Student: The target is a bacterial methylated-DNA--[protein]-cysteine S-methyltransferase, and the binder is a nanobody.

Target sequence: MVSYQRIYRVVRRIPQGRVATYGQVASLAGLAGHARQVGYALHALPDGTIVPWHRVVNAAGRISARATPGGDLVQRLLLEREGIRLDARGRVSLDQVRWKPRARVGAG

Starting design: EVQLVESGGGLVQAGGSLRLSCAASGSISNVIAMGWYRQAPGKQRVVVASIISDGTTYYSNSVKGRFTISRDNAKNTVYLQMNSLKPEDTAVYYCWLMKSINRHYWGQGTQVTVSS

The two are predicted to dock like this:
């Protein structure tokens, strides 16, 4: 889908050691107010993807609690290997680790 | 589709060791994660150990220091070395593999019974 490709381009820009919320990704992809579309796009990623889906968290800074068993543990491990600390509830400190992109993407 | 076949379970006395193997029907080189879960009778299936693509490992607190997860990509196999086994380790052990956010695969399970 065309909107999925815009979402993936935004997610690929999240630096190692940083996270973005579903709403932030949606806004940067030109889909403000459509955070659910980000979730759909990430679940549609193929095997072997290089898109860093693990760097996307909810508005509370929590990794996804849904999905098949094991998926939340894997997201935690992937974030922890990047130096991001999570609490016992799977939350990151958004004040400390949220990605703060430059104001105009693609303008140069 | 990936099929996972566990082996190496059995009956062992407390303090003993077992090595579980999980053979995958396809390449495991590009999977996101593999791991071992266990389920005791009447309880939920819980994580024992996981290994992600770069070799980073996780162990539950109950097995840390006693169990070691490893993988051999050439053999498409993941292992769980279980040392210093305790009766509370008695469970069905399941191999698990994550190819993508949506594609997870489970083995049929292998029984491990630790007698006192």
């Amino acid at each position: 889908m065309v909107s999925y490709q815009r979402i993936y381009r935004v997610v690929r820009r999240i630096p190692q050691g940083r996270v973005a919320t579903y709403g932030q990704v949606a806004s940067l992809a030109g889909l403000a107010g459509h955070a659910r579309q980000v979730g759909y796009a990430l679940h549609a990623l193929p095997d072997g993807t290089i898109v860093p889906w693990h760097r996307v968290v909810n508005a509370a800074g929590r990794i996804s609690a849904r999905a098949t068993p094991g998926g939340d543990l894997v997201q935690r491990l992937l974030l922890e290997r990047e130096g991001i600390r999570l609490d016992a509830r799977g939350r990151v400190s958004l004040d400390q680790v949220r990605w703060k992109p430059r104001a105009r993407v693609g303008a140069g | 589709e990936v099929q996972l076949v566990e082996s190496g379970g059995g009956l062992v006395q407390a303090g003993g060791s077992l090595r579980l193997s999980c053979a995958a029907s396809g390449s495991i080189s590009n999977v996101i994660a593999m791991g071992w879960y266990r389920q005791a009778p009447g309880k939920q299936r819980v994580v024992v150990a996981s290994i992600i693509s770069d070799g980073t490992t996780y162990y539950s607190n109950s097995v840390k220091g006693r169990f070691t997860i490893s993988r051999d990509n050439a053999k498409n196999t993941v292992y769980l070395q279980m040392n210093s086994l305790k009766p509370e380790d008695t469970a069905v052990y399941y191999c698990w593999l994550m190819k993508s956010i949506n594609r997870h695969y489970w083995g049929q399970g292998t029984q491990v019974t630790v007698s006192s």

How does the nanobody sit?

Tutor: With each chain numbered sequentially, CDR3 lies across target H43, D47, W53 and the stretch from T68 to V74. CDR2 meets target L73, L77 and R81, with CDR1 and framework V47 adding hydrophobic contacts. All structures and effects on binding here are computational predictions, not experimental measurements. Each variant is compared with the parent, the best design so far.

Student: What about S53E, D54T, I101N and R103N together? Binder S53 grazes target R81, D54 forms a salt bridge with it, I101 touches target H43 and W53, and R103 pairs with target D47.

Tutor: The variant ranks far lower, with no reliable pose. Losing salt bridges and a hydrophobic side chain could all contribute.

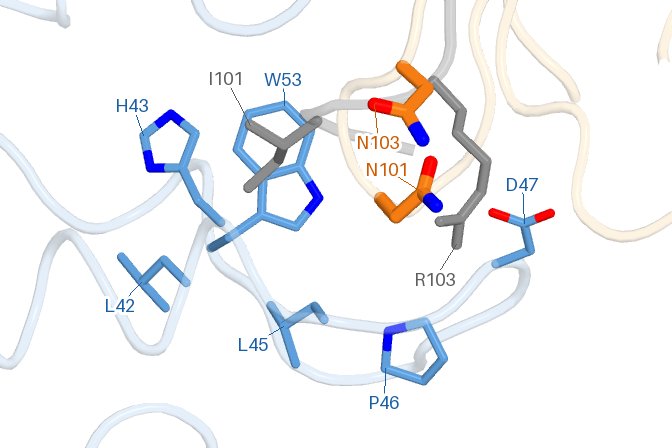
I101N and R103N overlaid on the parent's pose near target H43, D47 and W53, with old side chains gray, new ones orange and target residues blue. Only one of the repeated predictions is pictured each time, with dashes for its possible hydrogen bonds; the text counts only contacts that most of the models share.

Student: And S50K, I52V, S100D and I101E? Binder S50 brushes target L73 and L77, I52 rests on L77, S100 on target D47, and I101 on H43 and W53.

Tutor: These are predicted to impair binding severely, and the placement is uncertain. Charges beside hydrophobic residues, or an acid beside D47, are plausible causes.

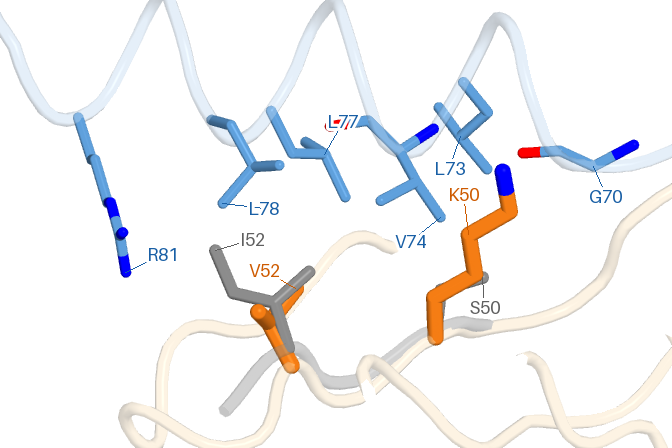
I52V and S50K overlaid on the parent's pose near target L73, V74 and L77.

Student: K99H alone? That CDR3 lysine forms a salt bridge with target D47.

Tutor: A much weaker binder is expected, and no dependable pose emerges. Histidine is shorter and mostly neutral, so it probably cannot replace the charge pair.

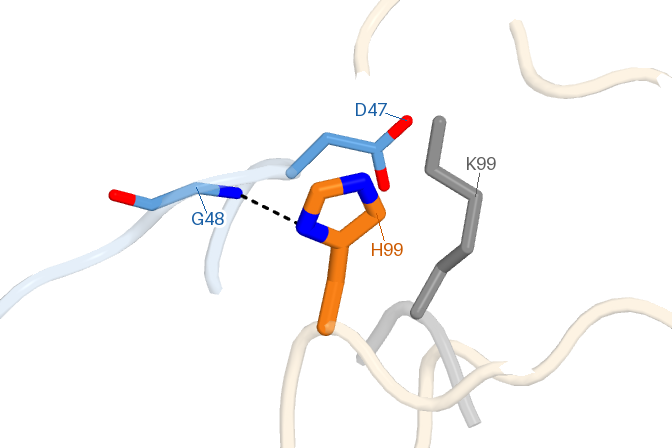
K99H beside target D47 and G48.

Student: What of D54S, Y58L, M98Y and S100T? Binder D54 pairs with target R81, Y58 covers target L73 and L77, M98 contacts target W53, G71 and V74, and S100 meets D47.

Tutor: The set underperforms badly in silico. With the pose unresolved and the edits combined, no single cause stands out.

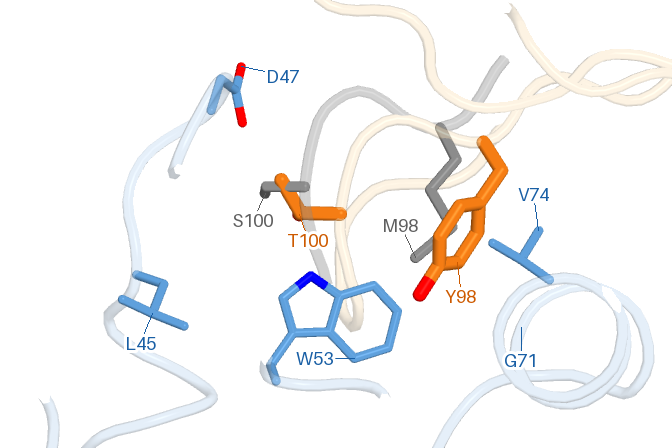
M98Y and S100T near target D47, W53, G71 and V74.

Student: A33I, in CDR1, where the alanine sits against target V74?

Tutor: It ranks far lower and has no trustworthy pose. The space may be too tight for a branched side chain.

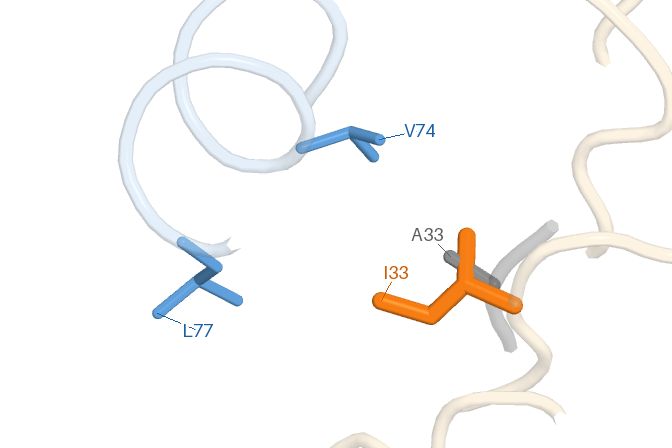
A33I near target V74 and L77.

Student: I52M, S53E, S100F and H104V? Binder I52 touches target L77, S53 skims R81, S100 meets D47, and H104 hydrogen-bonds to target T68.

Tutor: The variant is predicted to bind much more weakly, without a settled pose. Valine cannot make that side-chain hydrogen bond, though the other edits may matter too.

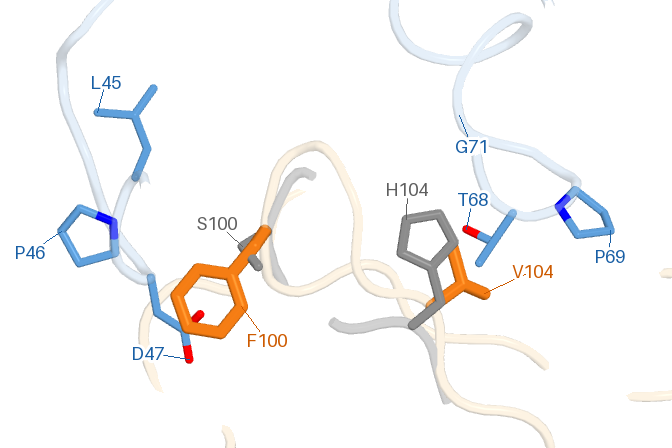
S100F and H104V overlaid on the parent's pose near target D47, T68 and P69.

Student: I101L? The CDR3 isoleucine lies against target H43 and W53.

Tutor: This is predicted to improve binding and becomes the parent. Leucine keeps those contacts, reaches target L42 and makes a backbone hydrogen bond to target T68, while binder H104 gains target P69. Branching farther from the backbone seems to fit this hydrophobic site better.

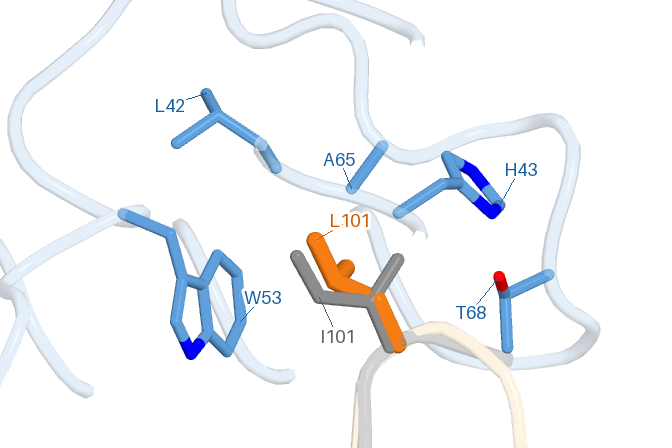
I101L among target L42, H43, W53 and T68.

Student: Now T56L, M98S, L101V and R103H. Binder T56 grazes target R81, M98 touches W53, T68, G71 and V74, L101 has the contacts just described, and R103 pairs with D47.

Tutor: It ranks far below the parent. L56 reaches target E80 and R81, and H103 hydrogen-bonds to D47, but S98 only skims V74 and V101 retains just W53. Thinner hydrophobic packing in CDR3 is a likely cause.

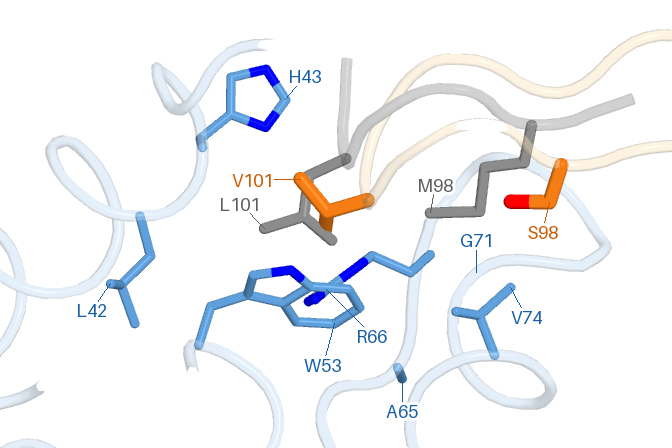
L101V and M98S near target L42, H43, W53 and V74.

Student: S53D? This CDR2 serine makes only glancing contact with target R81.

Tutor: It is expected to be a stronger binder and is carried forward. The aspartate forms a salt bridge with R81, the likely source of the gain, and binder N30 now touches target D47.

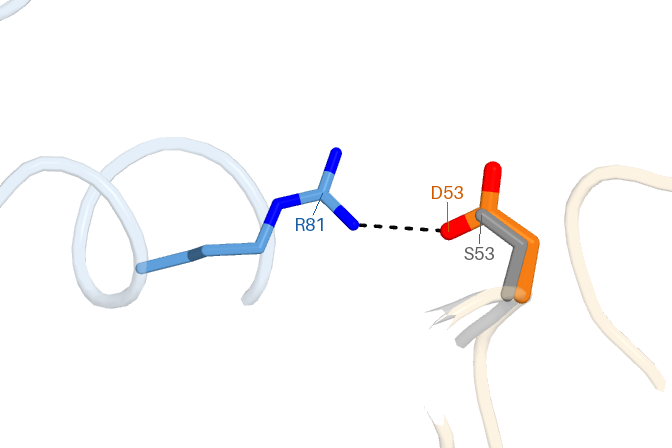
S53D beside target R81.

Student: L101Y? The leucine contacts target L42, H43 and W53, with its backbone bonded to T68.

Tutor: Predicted binding is much weaker. Tyrosine touches the same hydrophobic site but loses the T68 bond, and binder N102 loses its hydrogen bond to the target H43 backbone. The larger ring probably displaces the loop.

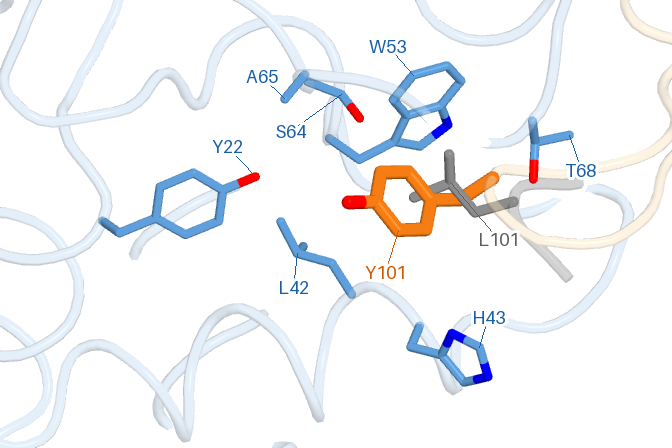
L101Y among target L42, H43, W53 and T68.

Student: M98N, where the methionine spans target W53, T68, G71 and V74?

Tutor: That underperforms by a wide margin in silico. Asparagine keeps only V74, binder W96 leaves target P69, and S100 loses a hydrogen bond to target D47. A short polar side chain apparently cannot fill this largely nonpolar space.

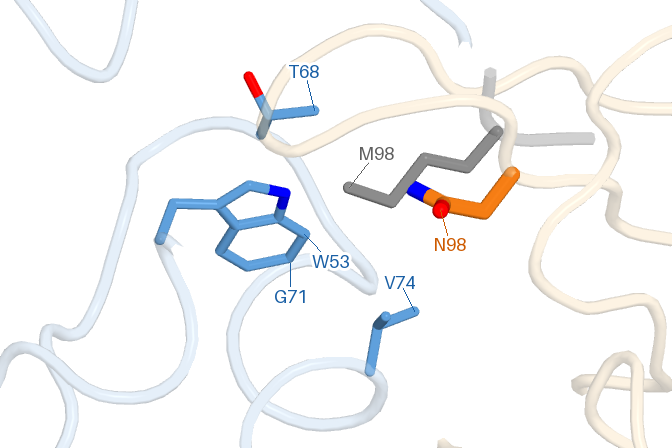
M98N near target W53, T68, G71 and V74.

Student: N30H, in CDR1? The asparagine rests against target D47 and G48.

Tutor: The ranking is about level, so the parent stays. Histidine makes the same contacts, suggesting that this position has room for a ring.

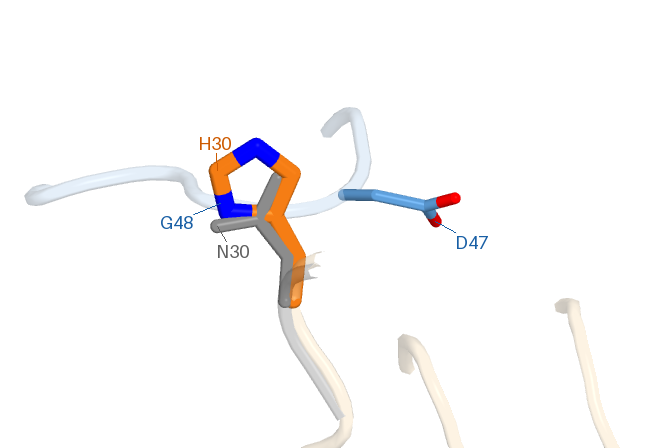
N30H beside target D47 and G48.

Student: H104F? That CDR3 histidine touches target T68 and P69.

Tutor: It is predicted to impair binding greatly. Phenylalanine keeps T68 but not P69, and binder W96 loses both its packing and its hydrogen bond at P69. Histidine's smaller, polar ring may let this region seat properly.

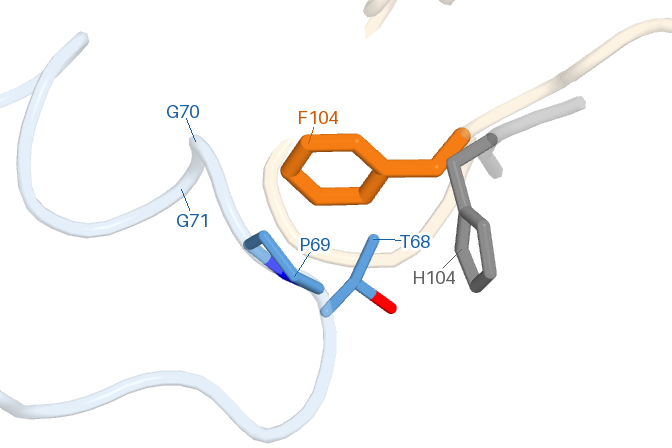
H104F near target T68, P69 and G70.

Student: What about N30Y, S50T, D54A and T56D? Binder N30 touches target D47 and G48, S50 brushes L73, D54 pairs with R81, and T56 brushes L77.

Tutor: The variant outperforms the parent in silico, and all four edits are kept. Y30 retains the asparagine's contacts, T50 rests on target L77, and A54 still touches R81. D56 now forms the salt bridge with R81, while binder D53 loses its own. The acid may be better placed at 56, but no edit can be credited separately.

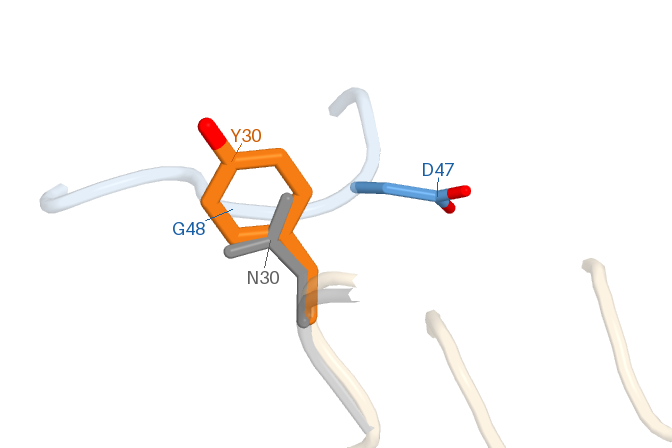
N30Y beside target D47 and G48.

Student: R103H by itself? The arginine forms a salt bridge with target D47.

Tutor: Predicted binding is essentially unchanged, and arginine stays. Histidine touches D47 and hydrogen-bonds to it, which seems sufficient here. That also makes it an unlikely culprit in the earlier variant with M98S and L101V.

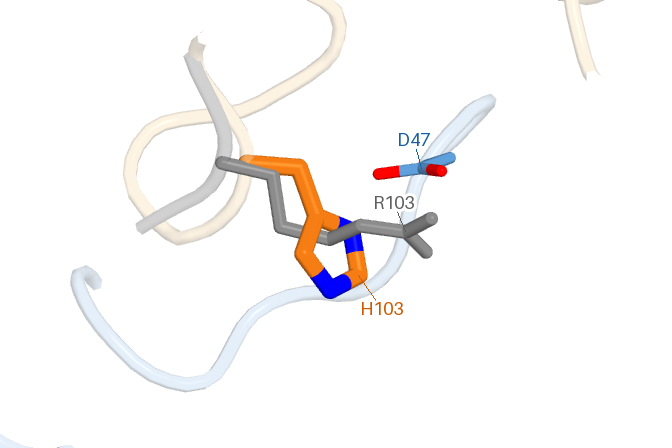
R103H beside target D47.

Student: A54G? The CDR2 alanine leans on target R81.

Tutor: It ranks about the same and is not adopted. Glycine hardly reaches R81, but binder D53 gains a backbone hydrogen bond to it, and I52 gains target V74 and L78, perhaps compensating.

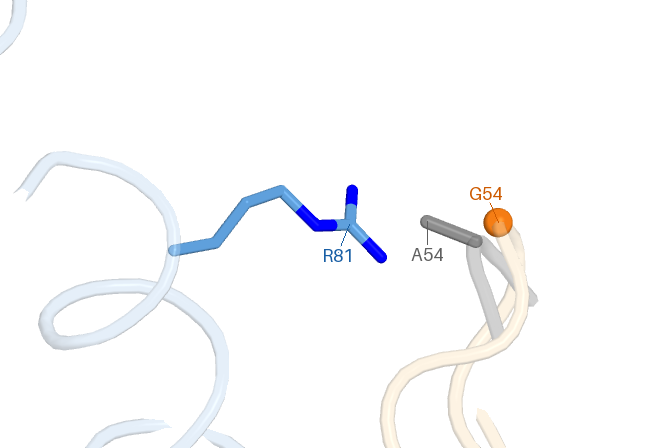
A54G beside target R81.

Student: And A54V, at that same contact with target R81?

Tutor: No real change in binding is expected, so alanine remains. Valine also touches R81. With D56 supplying the charge, position 54 appears to accept various small side chains.

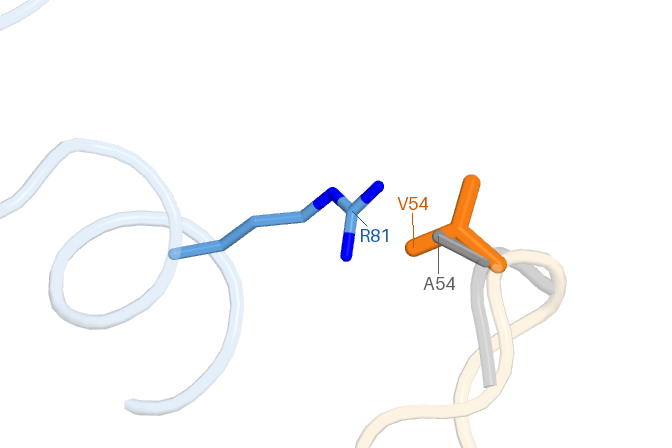
A54V beside target R81.

Student: T50S, T57Y, W96Y and L101T? Binder T50 contacts target L77, and T57 grazes it. W96 touches target P69, G70 and V74 and hydrogen-bonds to the P69 backbone. L101 sits against L42, H43 and W53 and bonds to T68.

Tutor: This variant ranks lower. S50 only skims target L73, and Y57 makes no lasting contact. Y96 keeps G70 and hydrogen-bonds to the target G71 backbone, while T101 keeps W53 and bonds to the backbones of L42 and H43. The new polar contacts probably do not repay the lost packing, though the edits cannot be separated.

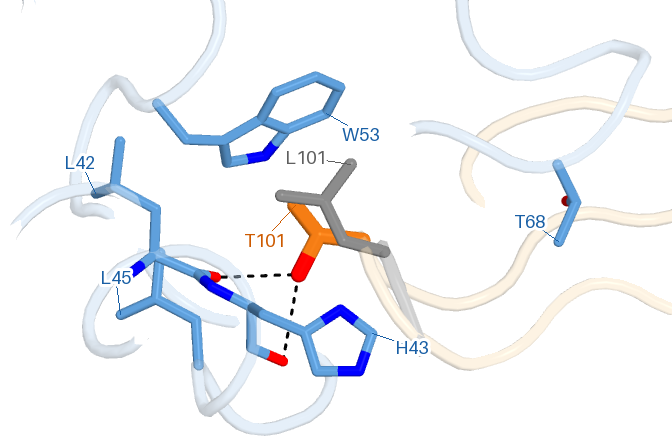
L101T near target L42, H43 and W53.

Student: Which design is best overall?

Tutor: The one carrying N30Y, S50T, S53D, D54A, T56D and I101L. It ranks far above the start, and its interface is predicted with confidence.

Final design: EVQLVESGGGLVQAGGSLRLSCAASGSISYVIAMGWYRQAPGKQRVVVATIIDAGDTYYSNSVKGRFTISRDNAKNTVYLQMNSLKPEDTAVYYCWLMKSLNRHYWGQGTQVTVSS

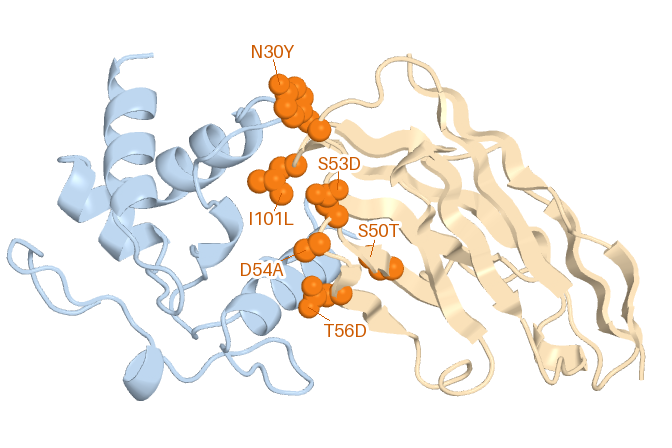
The final complex, with the target pale blue, the binder pale orange and side chains that differ from the start as orange spheres.

Student: So what does this target want from a binder?

Tutor: The predictions favor a close hydrophobic fit from CDR3: leucine at 101 against target L42, H43 and W53, and methionine at 98 across W53, G71 and V74. Binder W96 and H104 hold the target's P69 loop, while V47, T50, I52 and Y58 cover the helical face at L73 and L77.

They also favor complementary charges: lysine at binder 99 for target D47, and a CDR2 aspartate for target R81, at 56 in the best design. Binder positions 30, 54 and 103 tolerate the single edits tried there. The predictions argue against extra bulk at 33, a short polar residue at 98, histidine at 99, tyrosine at 101 and phenylalanine at 104.